# Antibody mutations against a bacterial methyltransferase DNA binding domain

A helical tryptophan, with a second tryptophan beside it and leucines and acidic residues nearby, marks the binding site on this target, a bacterial methylated-DNA-[protein]-cysteine S-methyltransferase DNA binding domain-containing protein. All complexes here are modeled, and the binding outcomes drawn from them are predictions, not measurements.

Target sequence: MNPQHAAFIAIVRTIPPGWVMSYGQVARAAGLPRHARRVGVALKQLPEGEEAPWWRVVSGEGRISARGLDGSDDLQRVLLQHEGVQFSAEGRIDLRRFAWG

Starting antibody Fv: VH: EVQLLESGGGLVQPGGSLRLSCAASGFTLTRNYMSWVRQAPGKGLEWVSSIYGSEGLIYYADSVKGRFTISRDNSKNTLYLQMNSLRAEDTAVYYCARFGVYGDEDPGDFFVWGQGTTVTVSS VL: QAVLTQPASLSASPGASASLTCTLRSGISVGQHSIYWYQQKPGSPPQYLLRYYSDSNKQQGSGVPSRFSGSKDASANAGILLISGLQSEDEADYYCMIFDPSGRVFGGGTKLTVL

Here is the predicted structure of the unmutated complex.
């Protein structure tokens, strides 16, 4: 795992159940504030056998990415709801209530 | 090729126990949302239990909570369902299913069902 | 108060189209859910057909013919499986599913008869 990906994953692993961070927030916390897009790449490219709570990372608007093609957006929503995270009728998470850090 | 192969079904008396196994090949269990789904004779599909992640984010249907335990052995890439205190209404074909993935692992078919294993609870 | 309601049966002629509905109960918006569809023939496990969230967010199952398609009817709060150009092998049970916090939720299934 390259050092930037490792830094992002280390931040993501700190998010407790019931809380979220945005991609930008993870990037800033890792000291790489201009690399928010790379956070998503790092989560998708986790080595086999490695795990991180990828479902706890959302957009800056409190939305789940429209990935669609693999069903991961449905899984992310269910995993967050099991942890007590609430979604509005428009499918948004109130980051004032649920953002970590 | 992605495959799921269930085993361990059989005839058991009420109050008895069975352990079902689901051997997975072509993908890694830890990054997949794995489920047991059952179908009673002549009835529809009923979700039973799911597991996600190596630490075991585990979910149960209310009808089996406290009696069934889902688990897996990642070294054997095998999913289990321990069924205790079995009742006549637990009689069904039990399917192992994969309902999705996250990441760039080769997913093959995202939504794969095994062949099923039959559990009959009868005195 | 089933979460997903499907008609128990539907009949259609070969070559025609069948429109299978999957209605979500009040309080659950079809617009916020992917609707998953499965086909099951007697003696066989279910097989994944497709997922529909929107026209830009959908997936056809591997090897599933394009005559199977998904859509939504927002006014009826329903997912729809359209099967065009019906063939005799399309005679099967069809289940819809959503991911729900209480687990995966299946409809009761629709038996499609092609006659």
């Amino acid at each position: 795992m390259n050092p930037q990906h490792a830094a992002f994953i280390a931040i993501v692993r700190t998010i407790p159940p019931g809380w979220v961070m945005s991609y930008g927030q993870v990037a800033r916390a890792a000291g790489l504030p201009r690399h928010a897009r790379r956070v998503g790449v790092a989560l998708k490219q986790l080595p086999e056998g490695e795990e991180a709570p990828w479902w706890r990372v959302v957009s800056g608007e409190g939305r789940i990415s429209a990935r669609g093609l693999d069903g991961s957006d449905d899984l992310q929503r269910v995993l967050l709801q099991h942890e007590g995270v609430q979604f509005s009728a428009e499918g948004r998470i109130d980051l004032r209530r649920f953002a970590w850090g | 090729e992605v495959q799921l192969l269930e085993s361990g079904g059989g005839l058991v008396q009420p109050g008895g126990s069975l352990r079902l196994s689901c051997a997975a090949s072509g993908f890694t269990l830890t990054r997949n949302y794995m489920s047991w789904v059952r179908q009673a004779p002549g009835k529809g599909l009923e979700w039973v239990s799911s597991i996600y992640g190596s630490e075991g984010l585990i979910y149960y249907a209310d009808s089996v909570k406290g009696r069934f335990t889902i688990s897996r052995d990642n070294s054997k890439n095998t999913l289990y369902l321990q069924m205790n205190s079995l009742r006549a209404e637990d009689t069904a074909v039990y399917y192992c299913a994969r309902f999705g993935v996250y990441g760039d692992e080769d997913p093959g078919d995202f939504f794969v069902w095994g062949q099923g294993t039959t559990v009959t609870v009868s005195s | 108060q089933a979460v997903l309601t499907q008609p128990a049966s539907l009949s259609a002629s070969p070559g025609a189209s069948a429109s299978l509905t999957c209605t979500l109960r009040s309080g659950i918006s079809v617009g916020q859910h992917s609707i998953y569809w499965y086909q099951q023939k007697p003696g066989s496990p279910p097989q994944y057909l497709l997922r529909y969230y929107s026209d830009s967010n959908k997936q056809q199952g591997s090897g599933v013919p394009s005559r199977f398609s998904g859509s939504k009817d927002a006014s009826a709060n329903a997912g729809i499986l359209l099967i065009s150009g019906l063939q005799s092998e399309d005679e099967a049970d069809y289940y819809c599913m959503i991911f729900d916090p209480s687990g995966r939720v299946f409809g009761g299934g629709t038996k499609l008869t092609v006659l």

Numbering is sequential along each chain rather than by an antibody scheme, and antibody residues are labeled heavy or light. At the start, heavy Tyr52 and Tyr102 lie against that tryptophan, target Trp54, while light Ser34 and Tyr36 hydrogen-bond to target Asp74. Each step mutates the running best, initially the starting Fv, and is compared with it.

## Step 1: heavy Phe110Glu + light Arg51Tyr

Heavy Phe110Glu + light Arg51Tyr is predicted to impair binding. In the starting Fv, the CDR-H3 phenylalanine rests against target Asp70, and the framework arginine hydrogen-bonds to the backbone of target Gly68. The mutant cannot be placed reliably, so its contacts are unknown. Glutamate may repel the aspartate, but either mutation could be responsible.

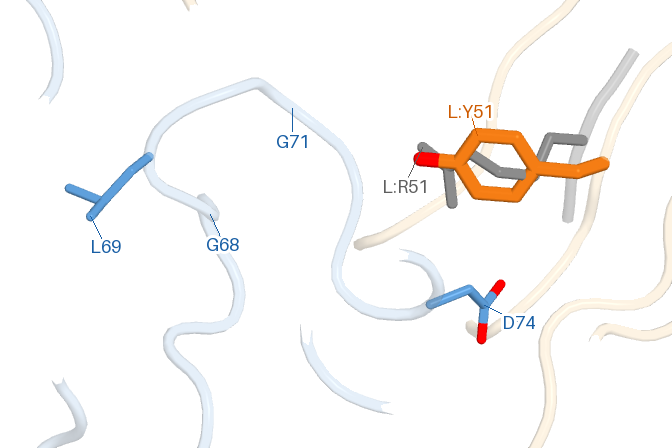
Light Arg51Tyr near target Gly68, Leu69, Gly71 and Asp74, with the old side chain gray, the new one orange and target residues blue. Here and below, any dashes link polar atoms that lie close in one sampled model; the text follows the consensus of the predictions, so the two can differ.

## Step 2: heavy Arg31Ile + Leu57Phe

With heavy Arg31Ile + Leu57Phe, the Fv is less likely to bind, by the model. Heavy Arg31 in CDR-H1 hydrogen-bonds to the backbone of target Leu46, and heavy Leu57 in CDR-H2 leans on target Trp55. No dependable complex emerges for the mutant. Isoleucine has no side-chain donor and phenylalanine may crowd the tryptophan, though neither effect is isolated.

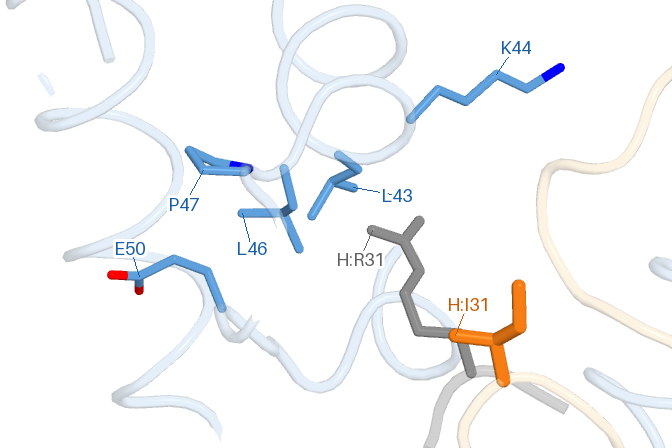
Heavy Arg31Ile beside target Lys44, Leu46, Pro47 and Glu50.

## Step 3: light Tyr36Trp + Asp100Ser

Light Tyr36Trp + Asp100Ser scores below the running best. The CDR-L1 tyrosine both hydrogen-bonds to target Asp74 and packs against it; tryptophan keeps the bond but shifts its packing to target Gly71. Light position 100, in CDR-L3, only grazes target Val78 either way. The larger ring may fit less well, although the serine could also contribute.

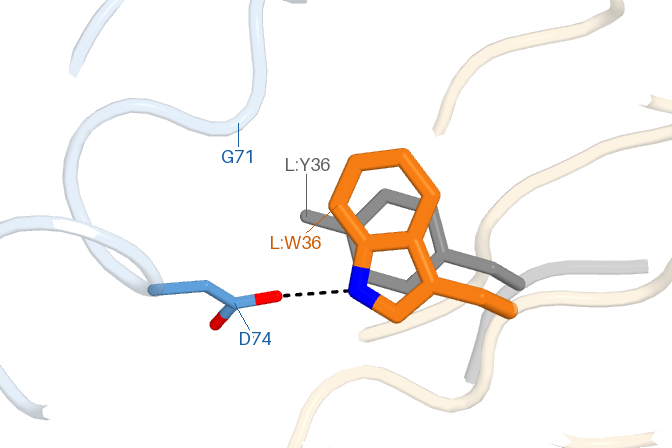
Light Tyr36Trp with target Gly71 and Asp74.

## Step 4: heavy Leu57Val + Tyr102Ile

Heavy Leu57Val + Tyr102Ile is computed to be unfavorable. The original leucine contacts target Trp55, and the CDR-H3 tyrosine nestles among target Leu43, Lys44, Trp54 and Arg67. Both replacements are smaller and branch close to the backbone, so they may fall short of these surfaces. The mutant's placement is too uncertain to confirm this.

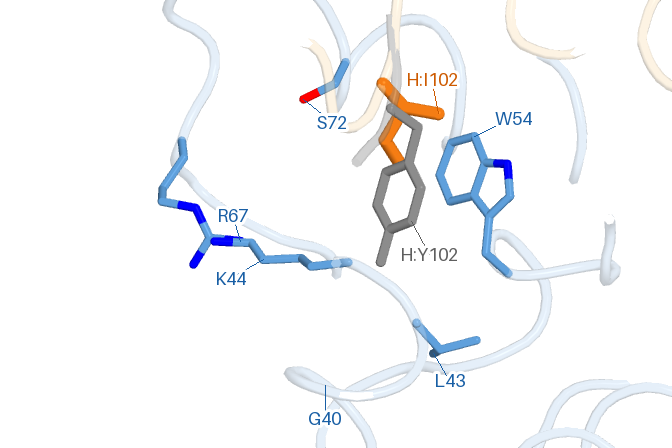
Heavy Tyr102Ile among target Leu43, Lys44, Trp54 and Arg67.

## Step 5: heavy Val101Gly

Heavy Val101Gly is predicted to improve binding and becomes the running best. Valine only brushes target Asp70 and Ser72; glycine does the same and also skims target Leu75. The new contacts lie mainly elsewhere: heavy Arg31 packs against target Leu46, heavy Ser54 meets target Glu51, and the heavy Gly103 backbone hydrogen-bonds to target Lys44. Glycine's backbone freedom may let CDR-H3 and its neighbors settle more closely.

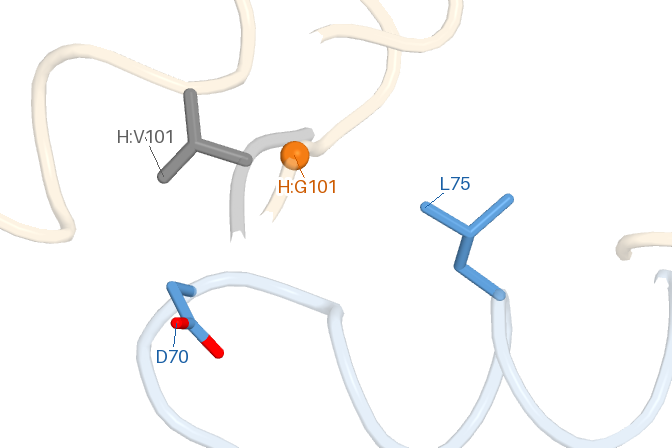
Heavy Val101Gly near target Asp70 and Leu75.

## Step 6: heavy Tyr102Leu

On its own, heavy Tyr102Leu is predicted to weaken binding. The tyrosine now spans target Leu43, Lys44, Trp54 and Ser72, whereas leucine retains only the tryptophan. Heavy Arg31 also loses contacts with target Leu46 and Glu50, and heavy Gly103 loses its bond to target Lys44. Hydrophobicity alone apparently cannot replace the ring's reach.

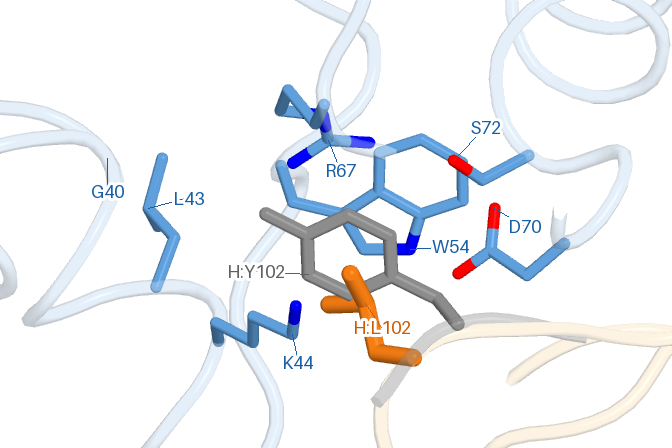
Heavy Tyr102Leu with target Leu43, Lys44, Trp54 and Ser72.

## Step 7: light Phe99Leu

Light Phe99Leu scores about level with the running best and is not kept. In CDR-L3, leucine preserves packing with target Asp74 and Val78 but gives up target Leu75 and a backbone hydrogen bond to target Arg77. The light Pro101 backbone gains a bond to target His82, which may offset the losses.

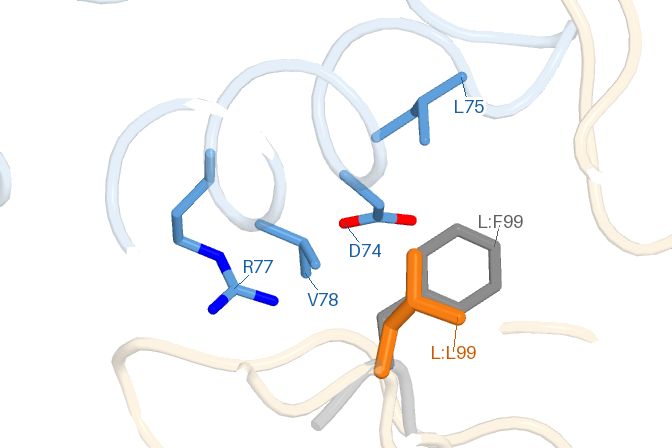
Light Phe99Leu facing target Asp74, Leu75, Arg77 and Val78.

## Step 8: heavy Tyr102Val

By the model, heavy Tyr102Val makes the Fv less likely to bind. Valine reaches target Trp54 but misses the tyrosine's other partners, target Leu43, Lys44 and Ser72. Hydrogen bonds from heavy Thr28 to target Glu48 and from heavy Gly103 to target Lys44 also disappear. As with leucine, the side chain seems too small to bridge this surface.

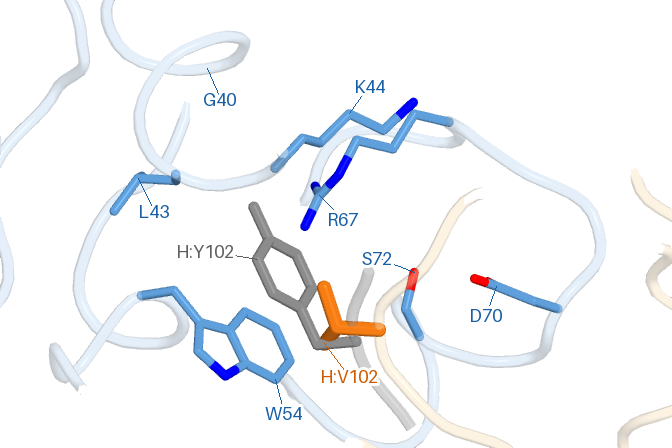
Heavy Tyr102Val among target Leu43, Lys44, Trp54 and Ser72.

## Step 9: heavy Leu57Arg + Asp106Ser

Heavy Leu57Arg + Asp106Ser is computed to be favorable, and both mutations carry forward. Arginine maintains leucine's packing against target Trp55 and adds a salt bridge to target Glu51. Heavy position 106, in CDR-H3, has no lasting target contact before or after, and some contacts elsewhere lapse, including the heavy Gly103 bond. Arginine's long stem and charged tip plausibly suit a tryptophan beside a glutamate, but removing an acid could help too.

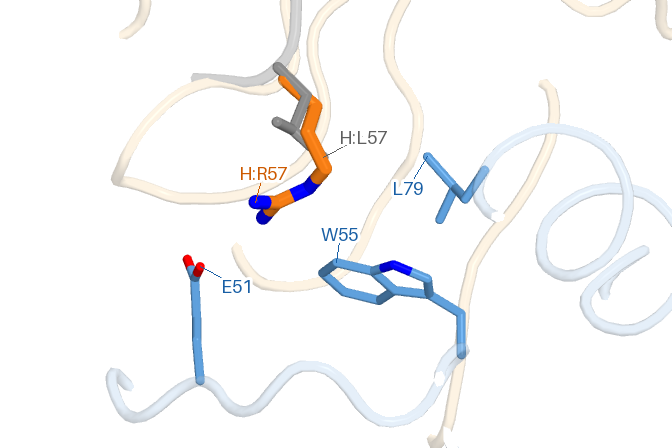
Heavy Leu57Arg with target Glu51, Trp55 and Leu79.

## Step 10: heavy Tyr102Leu + light Tyr36Arg

Heavy Tyr102Leu + light Tyr36Arg scores far below the running best. It removes the heavy tyrosine that covers target Leu43, Lys44 and Trp54 along with the light tyrosine that holds target Asp74, and the model finds no trustworthy arrangement. The leucine is already unfavorable alone, and arginine offers no rescue despite its potential to pair with aspartate.

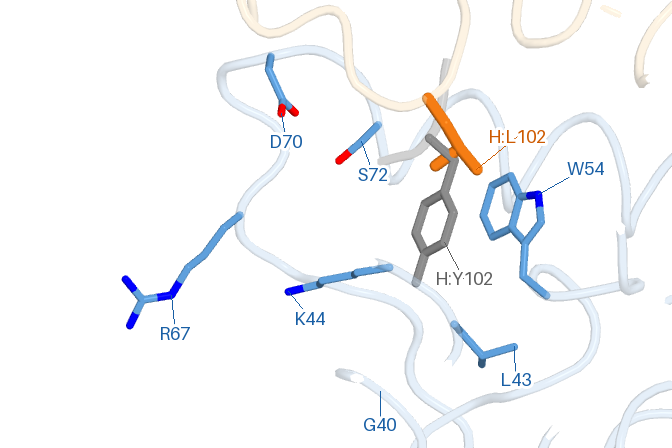
Heavy Tyr102Leu near target Leu43, Lys44, Trp54 and Arg67.

## Step 11: heavy Glu105Thr + light Phe99Leu

Together, heavy Glu105Thr + light Phe99Leu are predicted to strengthen binding, and they join the running best. Neither residue at heavy position 105 steadily touches the target. The leucine again keeps target Asp74 and Val78 and drops Leu75, this time adding a backbone bond to target Arg77. Heavy Tyr102 regains target Ser72, and light Pro101 bonds to target His82. Since the leucine alone is neutral in step 7, the gain may come from removing the CDR-H3 acid or from the changed background.

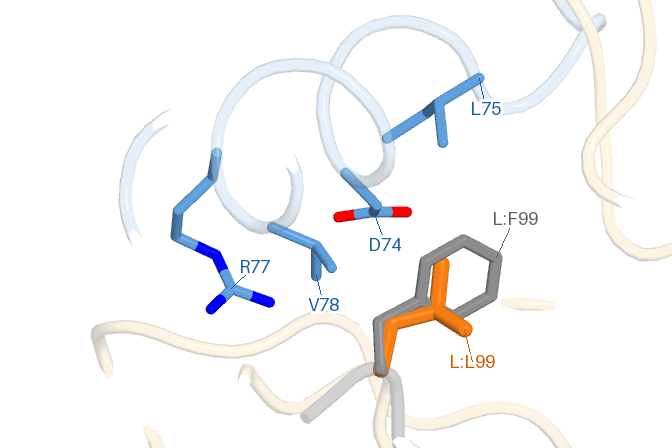
Light Phe99Leu beside target Asp74, Leu75, Arg77 and Val78.

## Step 12: heavy Asp104Ser + heavy Pro107Ile + light Arg104Val

Heavy Asp104Ser + heavy Pro107Ile + light Arg104Val scores above the running best and replaces it. None of the old residues, in CDR-H3 and CDR-L3, holds a target contact. Of the new ones, only serine grazes target Asp70, while heavy Tyr102 loses target Ser72. These contacts do not explain the gain; reduced repulsion or a changed loop shape might.

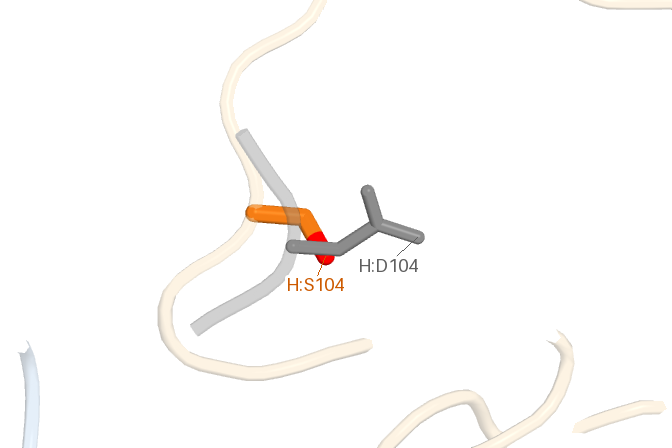
Heavy Asp104Ser, with no target residue near enough to draw.

## Step 13: heavy Gly100Phe + Phe110Ala

Heavy Gly100Phe + Phe110Ala is predicted to impair binding. Where glycine only skims target Asp70 and Leu75, the new CDR-H3 ring presses against target Gly71 and Leu75. Alanine keeps the old phenylalanine's contact with target Asp70, but heavy Phe111 loses target Asp70 and Gly71. The added ring may displace that neighbor, or the removed ring may be needed to support it.

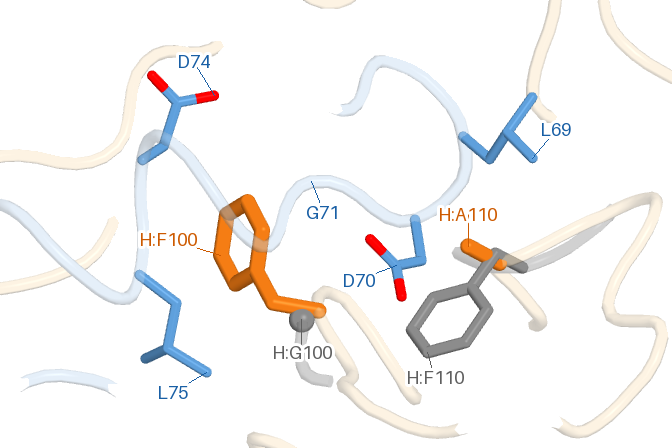
Heavy Gly100Phe + Phe110Ala around target Asp70, Gly71 and Leu75.

## Step 14: light His33Tyr

Light His33Tyr leaves predicted binding essentially unchanged and is not carried forward. The CDR-L1 histidine has no persistent target contact, whereas tyrosine lies against target Arg77. Aromatic rings often pair well with arginine, but this contact appears to add little.

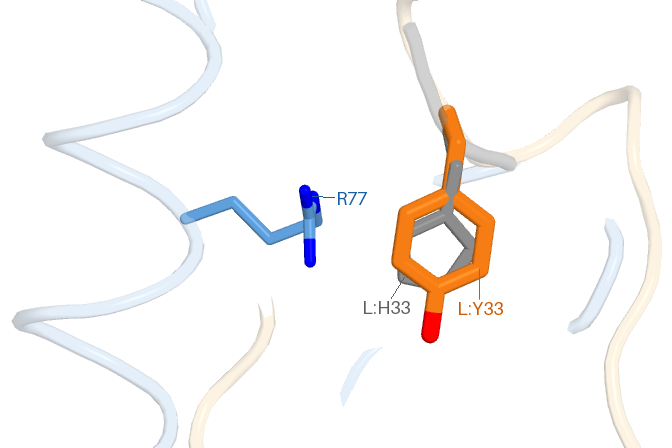
Light His33Tyr next to target Arg77.

## Step 15: heavy Tyr102Arg + heavy Phe111Leu + light Ser34Gly

The combination heavy Tyr102Arg + heavy Phe111Leu + light Ser34Gly is computed to be unfavorable. Arginine keeps target Trp54 but loses Leu43 and Lys44. Leucine lets go of target Asp70 and Gly71, and glycine bonds to target Asp74 through its backbone in place of the serine. Heavy Gly101 also loses its backbone bond to target Asp70. Gains elsewhere, including a salt bridge from light Arg51 to target Asp73, seem insufficient to offset the weakened CDR-H3 packing.

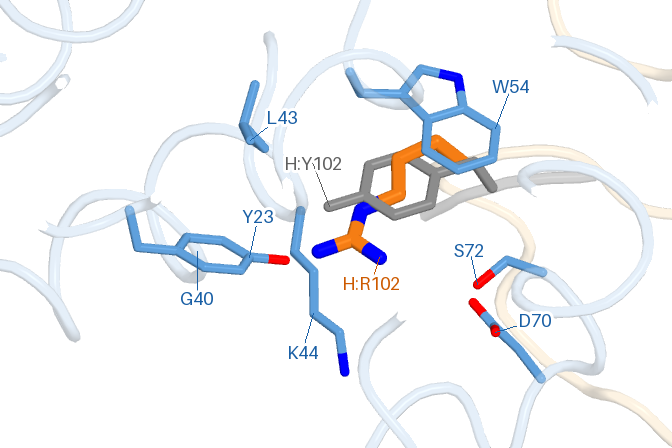
Heavy Tyr102Arg among target Tyr23, Leu43, Lys44 and Trp54.

## Step 16: heavy Phe111Tyr + light Pro101Ile

With heavy Phe111Tyr + light Pro101Ile, the Fv is about as likely to bind, by the model, so the running best stands. Tyrosine preserves the ring's contact with target Asp70 and Gly71 and adds a hydrogen bond to the latter's backbone. Isoleucine keeps proline's contact with target Gln81, adding packing and a backbone bond to target His82. The new bonds may do little more than replace bonds to water.

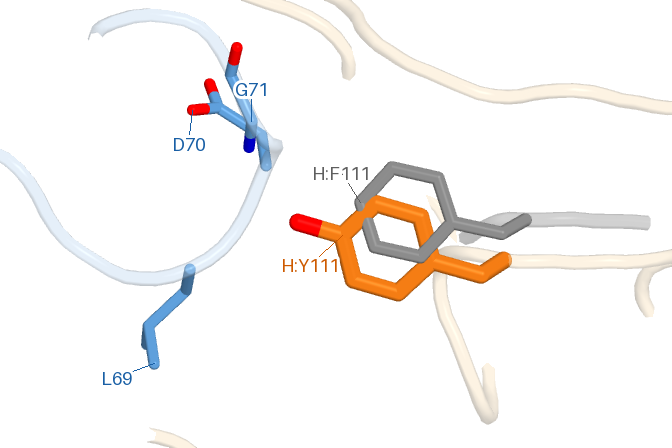
Heavy Phe111Tyr beside target Leu69, Asp70 and Gly71.

## The final design

The overall best is the Fv from step 12, which scores far above the start and has a confidently modeled interface. It carries heavy Leu57Arg + Val101Gly + Asp104Ser + Glu105Thr + Asp106Ser + Pro107Ile and light Phe99Leu + Arg104Val.

Final sequence: VH: EVQLLESGGGLVQPGGSLRLSCAASGFTLTRNYMSWVRQAPGKGLEWVSSIYGSEGRIYYADSVKGRFTISRDNSKNTLYLQMNSLRAEDTAVYYCARFGGYGSTSIGDFFVWGQGTTVTVSS VL: QAVLTQPASLSASPGASASLTCTLRSGISVGQHSIYWYQQKPGSPPQYLLRYYSDSNKQQGSGVPSRFSGSKDASANAGILLISGLQSEDEADYYCMILDPSGVVFGGGTKLTVL

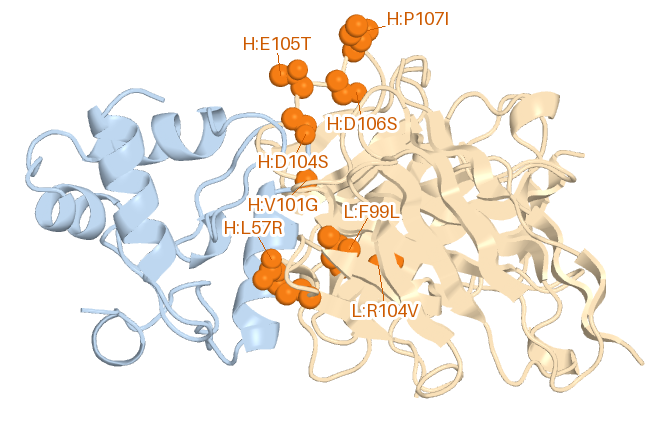
The whole final complex, with the target pale blue, the Fv pale orange and side chains that differ from the start as orange spheres.

## What this target wants from a binder

The predictions favor aromatic cover around target Trp54. Heavy Tyr102 bridges it to target Leu43 and Lys44, which leucine, valine and arginine do not. Heavy Tyr52 covers target Trp54, Trp55, Leu75 and Leu79, though no mutation tests it.

At heavy position 57, arginine is favored as part of a pair. In the final complex it still lies against target Trp55 but also approaches the like charge of target Arg56, and heavy Arg72 supplies the salt bridge to target Glu51.

Along target Asp70 to Asp74, the predictions favor glycine at heavy 101, rings at heavy 110 and 111, and the hydrogen-bonding hydroxyls of light Ser34 and Tyr36. Of these, only the glycine is tested alone. Light position 99 accepts leucine or phenylalanine against target Val78.

Acids at heavy 104 to 106 look best avoided: every step that removes one is predicted to improve binding, perhaps because this part of the target is itself acidic, although each includes other mutations. The predictions also discourage shrinking heavy Tyr102 or trading away established CDR-H3 packing, and they give little reward for extra contacts with target Arg77 or His82.